A binder for this site on thymidylate kinase from Pseudomonadota faced a mixed chemical problem. Strands, helices and loops met there, putting greasy side chains beside charged ones and exposed backbone. The task was to cover the nonpolar surface without stranding the polar groups.

The target sequence: MNAQFITLDGIDGAGKTTQLNVIRDWFAAQQLPVLFTREPGGTPLGEQLRNILLTPSSQVSLHTEALMMFAARRQHLEDVILPALASGTHVVSDRFTDATFAYQGGGRGLAYDKIQQLEQWVQDDLRPNLTFILDVPLEVSVARIEGSRQKDRFEQEDPAFFARVREAYLQRAQHAPERYAVINSNREKPEVKADIEAVLNRLFNR

The starting binder, a nanobody: QVQLQESGGGLVQAGGSLRLSCAASGSTSSPSGMGWYRQAPGKQREFVAISAALAENYAGSVKGRFTISRDNAKNTVYLQMNSLEPEDTAVYYCNVARRTEAYWGQGTQVTVSA

Predicted complex (target, then binder):
């Protein structure tokens, strides 16, 4: 089996950290080589771009924001994702291009065909083998974000923004159901864990 | 052509330490992914550790005992192996990767005596 590229996505407050730990434990139990990374980030350049993109006072136009996401993404592909896959190591990324379609596209209104052009240019034909979409009702997401004392540039958006982001994720999953696993994260931890493990077991024929 | 030069293997008593190193040469581009694998007699090659930019990971059997590190200026990856056990006896292989290409070292023997 070739090395698998797996991504984890969802609106802010959907519980990605908890479920990343479920995925870590699953790979450890299977004794499979895996590298965990994140976007924007994962490289020194990408982490600098992440800081600019998440800082509330940053003045970044929508096209510039998308270009910066893809610049970080290209460096991340070159330095982390592609080398790991070439060495036979699986990759799990906390966010990838689906987040750009959801946040810059659905949330902020950038035309999807522009994002698709950037995706093709930056990634060629590279796509995740599997994307987890962690889904929670909007009110759950908003409540979890409001508990934070230091909101980033995206967490400061209003509930209507997050509603558009959530809908964009769900529409992407509906249009390519073979690549996505939509996980209801508004459930007890063992139930969410079981669903994630079932998807991984099916992907790896376990 | 990327050339890999491994060193630091040998014989050590259980509880001891060794440091492996692997220098990559022969390319104008720095390798982005660097890691270690091992193969015990009669077993399949298994993952030990990987470093790629800011990310790293370890096999569960070595976590807490082994530490991967790298010197990007020298294109060198290291494996510090502490609290060695007889089960760590294997040939250790360096692996480096750049973009879509991966390269393997010849291996260095590590033997841990009871």
């Amino acid at each position: 089996m070739n090395a698998q590229f797996i991504t984890l996505d969802g609106i802010d407050g959907a519980g990605k950290t908890t479920q990343l730990n479920v995925i870590r434990d699953w790979f450890a139990a299977q004794q499979l080589p895996v590298l965990f990374t994140r976007e924007p980030g994962g490289t020194p350049l990408g982490e600098q771009l992440r800081n600019i993109l998440l800082t509330p006072s940053s003045q970044v136009s929508l096209h510039t924001e998308a270009l910066m996401m893809f610049a970080a993404r290209r460096q991340h592909l070159e330095d982390v994702i592609l080398p790991a896959l070439a060495s036979g190591t699986h990759v799990v990324s906390d966010r990838f291009t689906d987040a750009t379609f959801a946040y810059q596209g659905g949330g902020r209104g950038l035309a999807y065909d522009k994002i698709q052009q950037l995706e093709q240019w930056v990634q060629d034909d590279l796509r995740p083998n599997l994307t987890f979409i962690l889904d929670v009702p909007l009110e759950v997401s908003v409540a979890r974000i409001e508990g934070s004392r230091q909101k980033d540039r995206f967490e400061q958006e209003d509930p209507a923004f997050f509603a558009r982001v959530r809908e964009a994720y769900l529409q992407r999953a509906q249009h390519a159901p073979e690549r996505y696993a939509v996980i209801n994260s508004n459930r007890e931890k063992p139930e969410v864990k079981a669903d994630i493990e079932a998807v991984l077991n099916r992907l790896f024929n376990r | 052509q990327v050339q890999l030069q491994e060193s630091g293997g040998g014989l050590v008593q259980a509880g001891g330490s060794l440091r492996l190193s692997c220098a990559a040469s022969g390319s104008t581009s720095s390798p982005s992914g660097m890691g270690w694998y091992r193969q015990a007699p009669g077993k399949q090659r298994e993952f030990v550790a990987i470093s790629a930019a800011l990310a790293e990971n370890y096999a569960g059997s070595v976590k807490g005992r082994f530490t991967i590190s790298r010197d990007n200026a020298k294109n060198t990856v290291y494996l510090q192996m502490n609290s060695l056990e007889p089960e760590d006896t294997a040939v250790y292989y360096c692996n480096v990767a750049r973009r879509t290409e991966a390269y393997w070292g010849q291996g260095t023997q590590v033997t841990v005596s009871a």

Residues are numbered sequentially along each chain, not by an antibody scheme. Every structure and binding effect here was predicted by computer, not measured at the bench. Each mutant was built on, and compared with, the best design so far, called the working design.

## Glycine at 99

The first mutant had glycine in place of the binder's Arg99, a CDR3 residue that formed a salt bridge with target Glu78 but also lay near the positive Arg74. Predicted binding was essentially unchanged, and arginine stayed. Glycine only grazed the target's Leu82, Pro83 and Ala86. Relief from charge repulsion, along with rearranged hydrogen bonds elsewhere, may have offset the lost bridge.

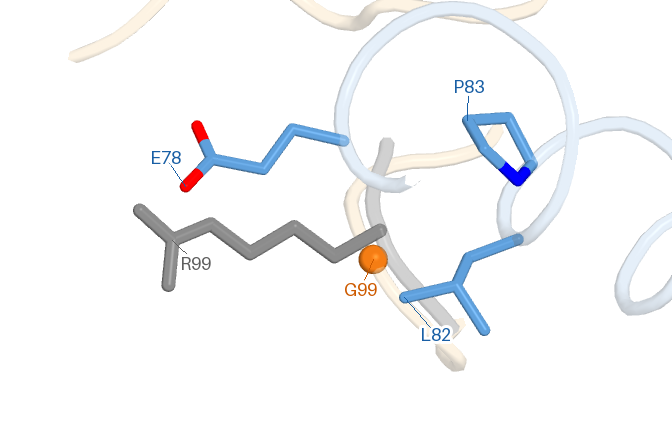
Glycine in place of Arg99 near Glu78, Leu82 and Pro83, with the old side chain gray, the new orange and target residues blue. The close-ups each come from a single predicted structure, whose polar contacts are dashed; a bond that most other predictions lack is treated as absent in the text.

## Isoleucine at 55

Next came isoleucine in place of Ala55, which rested on the target's Leu35 from CDR2. This was predicted to diminish binding sharply and was dropped. Isoleucine added contact with target Thr37 and Gly42, so the contacts did not explain the loss. Perhaps branching so near the backbone fitted this spot poorly.

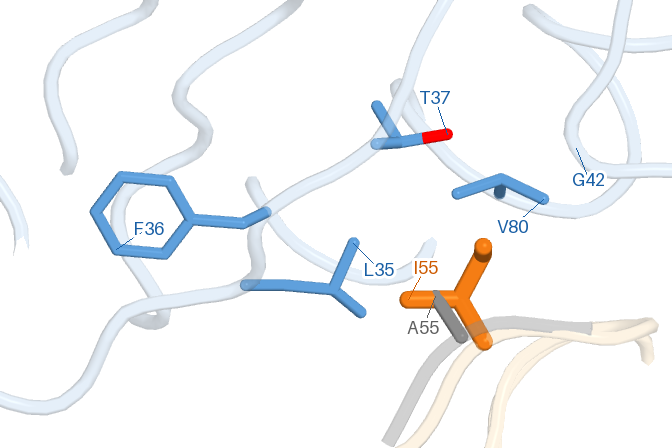
Isoleucine in place of Ala55, with target Leu35, Thr37 and Gly42.

## Tryptophan at 100

In CDR3, tryptophan went in place of Thr100, which just brushed target Ala86. The swap was predicted to diminish binding, so threonine remained. The ring did lie against the target's Leu82, but that contact apparently did not repay the cost of accommodating its bulk.

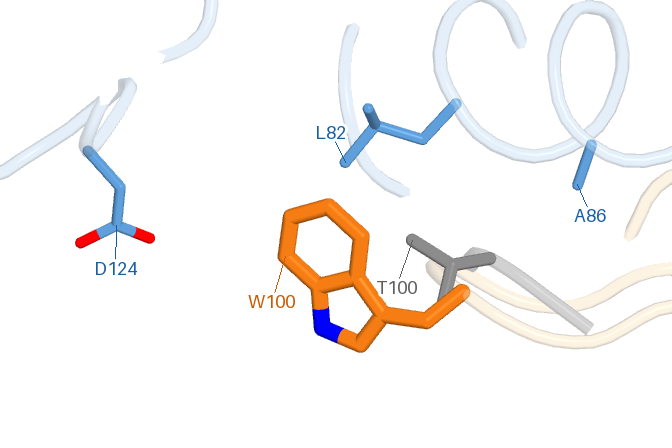
Tryptophan in place of Thr100, with target Leu82, Ala86 and Asp124.

## Valine at 33

This mutant carried valine in place of Gly33, a CDR1 residue in faint contact with target Asp79 and Pro83. It was predicted to boost binding and became the working design. Valine nestled against the target's Pro83 and Ala84, and binder Ser32 gained a hydrogen bond to the Asp79 backbone, although CDR2 lost some contacts. Valine probably covered nonpolar helix surface and steadied the loop.

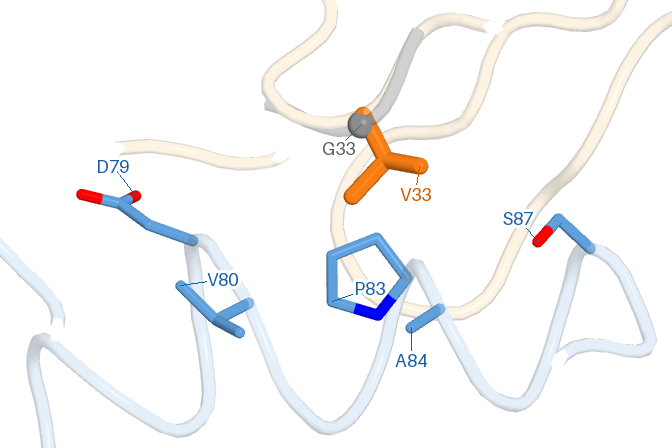
Valine in place of Gly33, with target Asp79, Pro83 and Ala84.

## Methionine at 55, leucine at 102

Here methionine went in place of Ala55, which touched target Leu35, and leucine in place of CDR3's Ala102, which touched target Ala86 and Ser87. Together they were predicted to diminish binding, and neither was kept. Methionine extended to the target's Thr37, Gly42 and Val80, leucine held only Ser87, and binder Ser32 lost its hydrogen bond. Either larger side chain could have nudged the binder out of position.

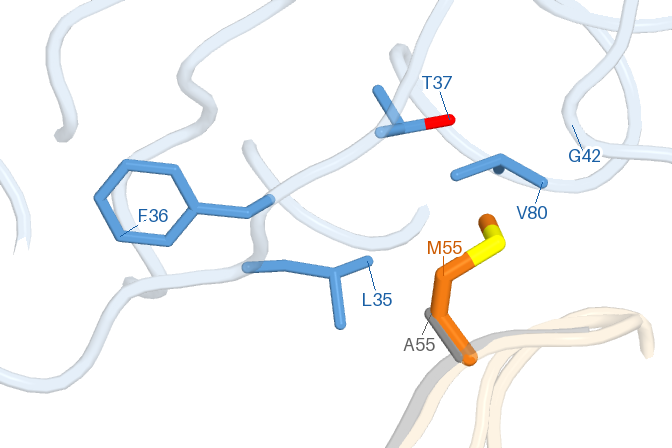
Methionine in place of Ala55, with target Leu35, Thr37, Gly42 and Val80.

## Alanine at 32, aspartate at 50

Alanine in place of Ser32, which hydrogen-bonded to the target's Asp79 backbone, was paired with aspartate in place of CDR2's Ile50, which leaned on target Thr89. The pair was predicted to diminish binding severely and was discarded. No reliable bound arrangement emerged. Removing a hydroxyl and putting charge into a packed spot were both plausible causes.

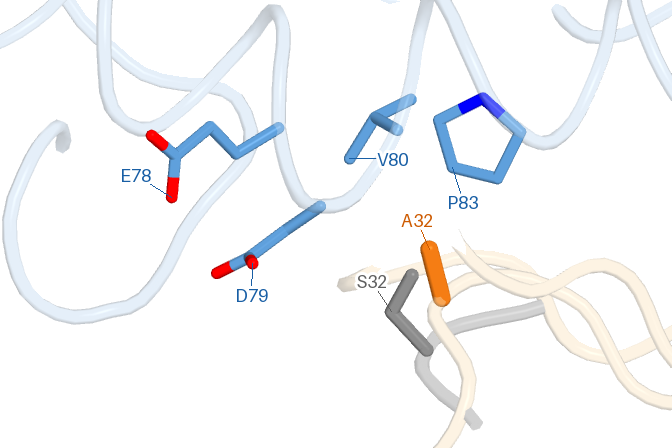
Alanine in place of Ser32, overlaid on the working design's pose, with target Glu78, Asp79 and Pro83.

## Aspartate at 56, valine at 57

In CDR2, aspartate went in place of Glu56, which skimmed target Leu35, and valine in place of Asn57, which hydrogen-bonded to the target's Val34 backbone. These swaps were predicted to diminish binding and were set aside. Aspartate made no lasting contact, while valine lay against Leu35. Losing a polar partner for the strand may have mattered, though the two effects were not separated.

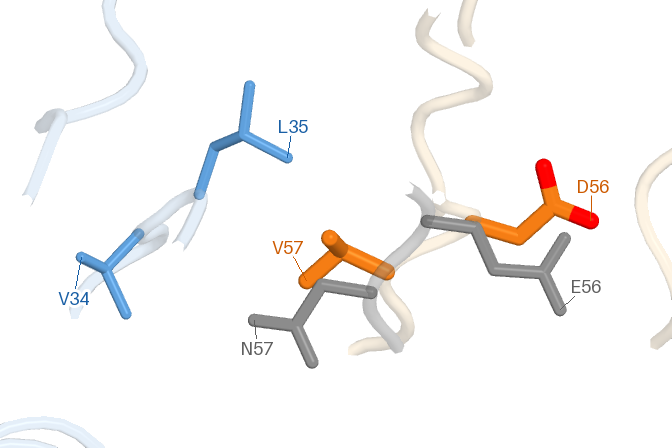
Valine in place of Asn57 and aspartate in place of Glu56, with target Val34 and Leu35.

## Aspartate at 101

Then came aspartate in place of Glu101, a CDR3 residue that scarcely reached target Ala86. Predicted binding held steady, and glutamate was retained. Aspartate made the same marginal contact with the same charge, suggesting that length mattered little at this fringe.

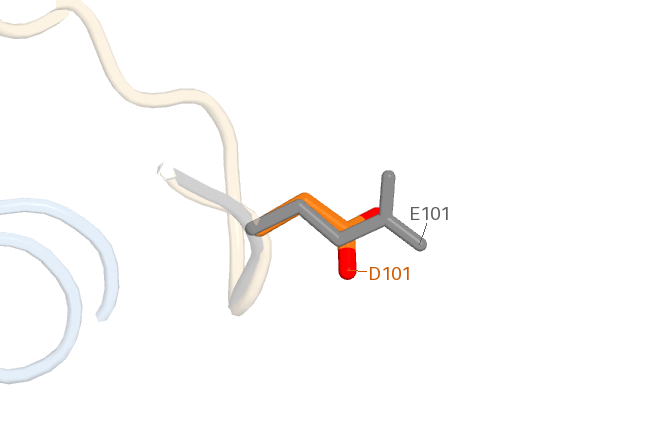
Aspartate in place of Glu101, with no target residue near enough to draw.

## Threonine at 50

This mutant had threonine in place of the binder's Ile50, which sat against target Thr89. It was predicted to diminish binding steeply, so isoleucine stayed. Threonine hardly reached Thr89. Since both side chains branch at the same carbon, the likely loss was nonpolar bulk, consistent with the earlier mutant carrying aspartate here.

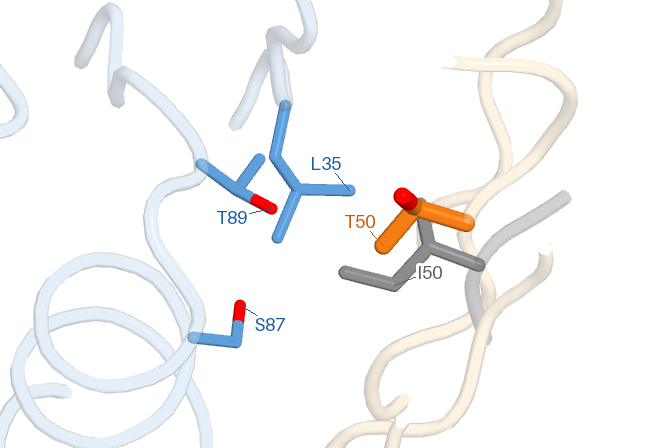
Threonine in place of Ile50, with target Leu35, Ser87 and Thr89.

## Glutamate at 57

Next was glutamate in place of Asn57, the binder's hydrogen-bond partner for the target's Val34 backbone. The change was predicted to boost binding and joined the working design. Glutamate formed a salt bridge with target Arg24, lay along Leu35 and hydrogen-bonded to the Phe36 backbone. Its extra length and negative charge seemed to let one side chain serve all three.

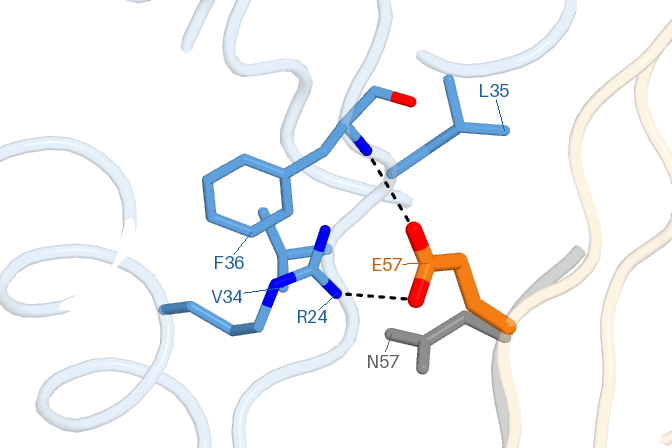
Glutamate in place of Asn57, with target Arg24, Leu35 and Phe36.

## Serine at 53, isoleucine at 54

In CDR2, serine went in place of Ala53, which touched target Thr43, and isoleucine in place of Leu54, which covered target Gly42, Thr43, Pro44 and Glu47. The pair was predicted to leave binding about level and was not adopted. Both kept their predecessors' partners, as might be expected of conservative swaps, though binder Ala55 slipped off Leu35.

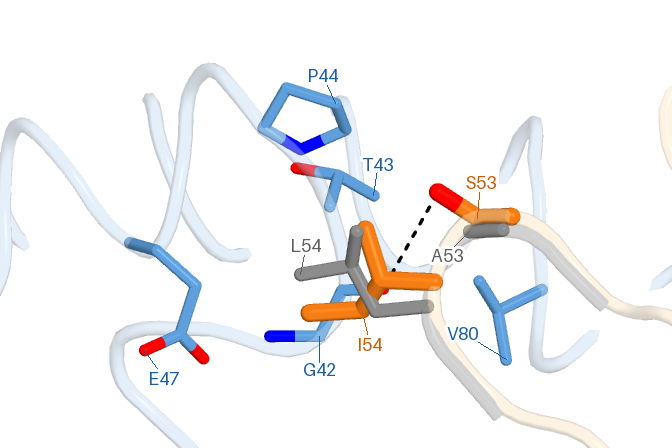
Isoleucine in place of Leu54 and serine in place of Ala53, with target Gly42, Thr43, Pro44 and Glu47.

## Alanine at 31, tryptophan at 55

Alanine in place of CDR1's Pro31, which had no stable target contact, came with tryptophan in place of Ala55, which rested on target Leu35. This mutant was predicted to diminish binding and went no further. Alanine made no lasting contact either. Tryptophan covered the target's Leu35, Thr37 and Gly42 and hydrogen-bonded to Thr37, while binder Ala53 lost Thr43. Removing proline may have loosened CDR1, or the ring may have fitted awkwardly among its neighbors.

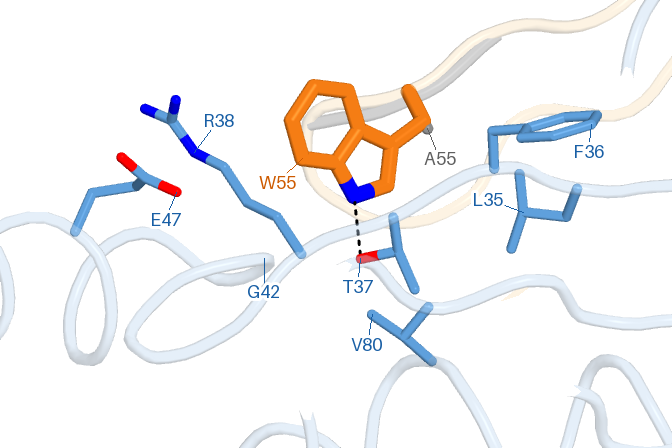
Tryptophan in place of Ala55, with target Leu35, Thr37 and Gly42.

## Isoleucine at 54, tryptophan at 55

This mutant combined isoleucine in place of Leu54, which spanned target Gly42 to Pro44 and Glu47, with tryptophan in place of Ala55, which touched target Leu35. The combination was predicted to boost binding, and both entered the working design. Isoleucine gave up Thr43. Tryptophan hydrogen-bonded to Thr37 and spread across Leu35, Thr37, Gly42 and now Arg38. Isoleucine may have let the ring settle better, or keeping Pro31 may have made the difference; neither swap was tried alone.

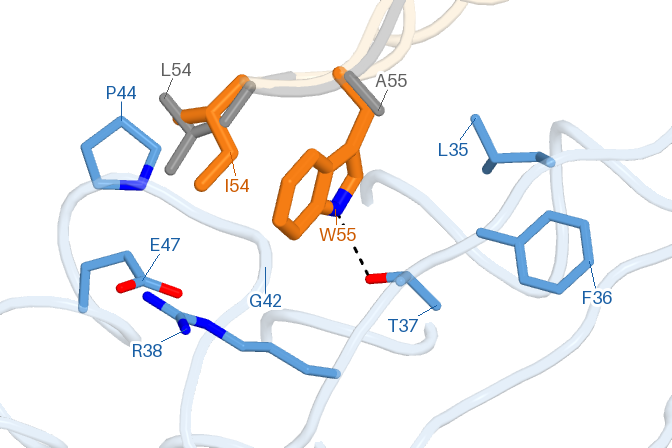
Isoleucine in place of Leu54 and tryptophan in place of Ala55, with target Leu35, Thr37, Arg38, Gly42 and Pro44.

## Leucine at 57

Leucine then went in place of the binder's Glu57, which engaged target Arg24, Leu35 and the Phe36 backbone. It was predicted to diminish binding, so glutamate remained. Leucine touched only target Val34, and binder Ile50 and Trp55 lost Thr89 and Arg38, respectively. Hydrocarbon apparently could not stand in for a salt bridge and a hydrogen bond.

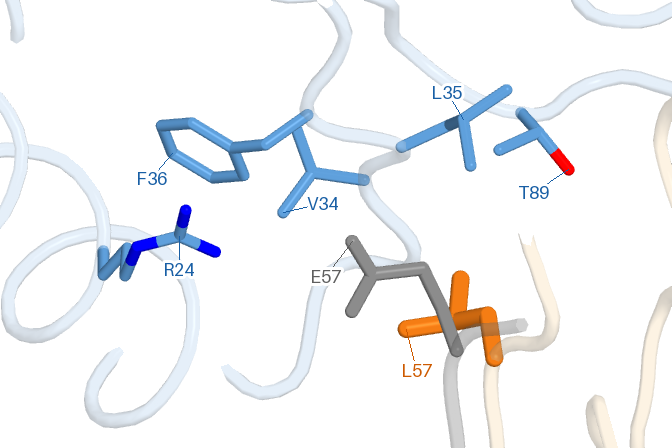
Leucine in place of Glu57, with target Arg24, Val34, Leu35 and Phe36.

## Asparagine at 55

Next came asparagine in place of the binder's Trp55, whose ring covered target Leu35, Thr37, Arg38 and Gly42. This swap was predicted to diminish binding, and tryptophan was kept. Asparagine merely skimmed the patch and made no hydrogen bond to Thr37. With isoleucine next door, the ring's breadth and reach therefore seemed to matter.

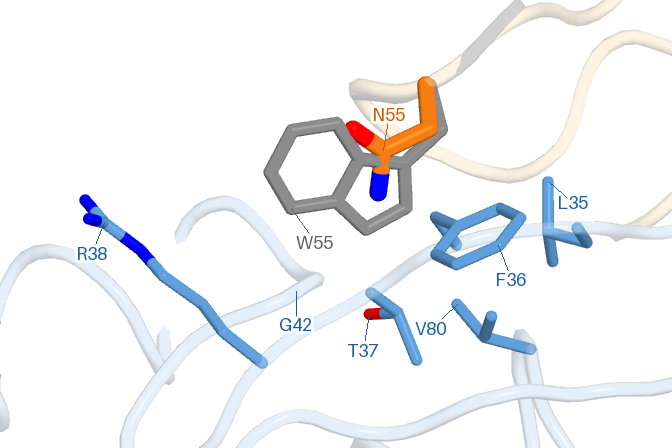
Asparagine in place of Trp55, with target Leu35, Thr37, Arg38 and Gly42.

## Lysine at 57, leucine at 98

Here lysine went in place of Glu57, the partner of target Arg24, and leucine in place of CDR3's Arg98, which lightly touched target Pro83. The mutant was predicted to diminish binding drastically and was abandoned. It yielded no dependable pose. Repulsion between lysine and Arg24 was a likely cause, though the leucine could have contributed.

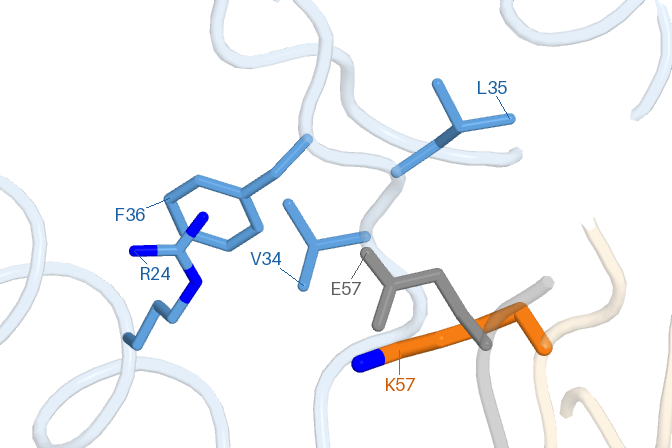
Lysine in place of Glu57, with target Arg24, Leu35 and Phe36.

## Isoleucine at 32, leucine at 54

Isoleucine in place of Ser32, which hydrogen-bonded to the target's Asp79 backbone, was paired with leucine in place of Ile54, which touched target Gly42, Pro44 and Glu47. Together they were predicted to diminish binding greatly, leaving the working design as it was. Ile32 touched Asp79 without the hydrogen bond, and Leu54 regained Thr43. The missing hydroxyl, a poorer pairing of leucine with Trp55, or both could have been responsible.

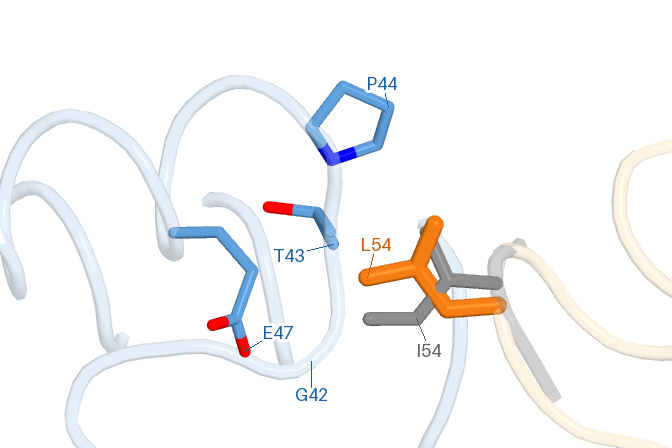
Leucine in place of Ile54, with target Gly42, Thr43, Pro44 and Glu47.

## What the target favored

The best design carried Val33, Ile54, Trp55 and Glu57. It had a confidently modelled interface and was predicted to bind far better than the start.

Its sequence: QVQLQESGGGLVQAGGSLRLSCAASGSTSSPSVMGWYRQAPGKQREFVAISAAIWEEYAGSVKGRFTISRDNAKNTVYLQMNSLEPEDTAVYYCNVARRTEAYWGQGTQVTVSA

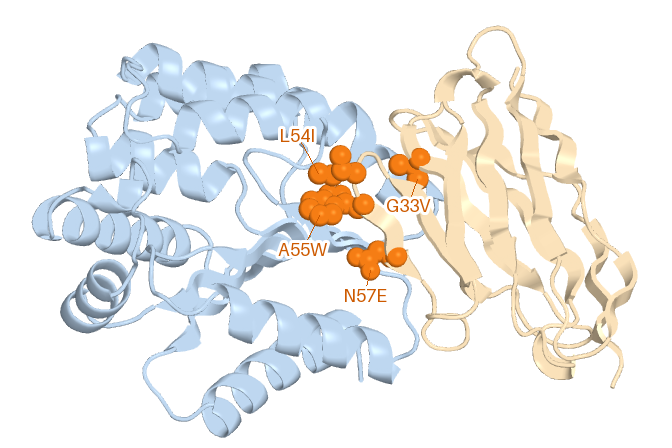
The final complex, with the target pale blue, the binder pale orange and side chains differing from the start as orange spheres.

Along the target's strand, the predictions favored an acid at binder position 57, long enough to reach Arg24 and the Phe36 backbone. They favored tryptophan at 55 over Leu35, Thr37 and Arg38, paired with isoleucine at 54 against Gly42 and Pro44. Elsewhere they favored a compact nonpolar residue at 33 on Pro83, isoleucine's bulk at 50 on Thr89 and, less certainly, serine at 32 for the Asp79 backbone. The binder's framework Tyr37 and Phe47 also made contact but were never varied, while 99 and 101 tolerated the swaps tried.

The predictions argued against nonpolar or positive side chains at 57, smaller polar ones at 50, isoleucine at 55 and tryptophan at 100. Extra contact alone was a poor guide: the favored side chains matched both the shape and the chemistry of the surface they faced.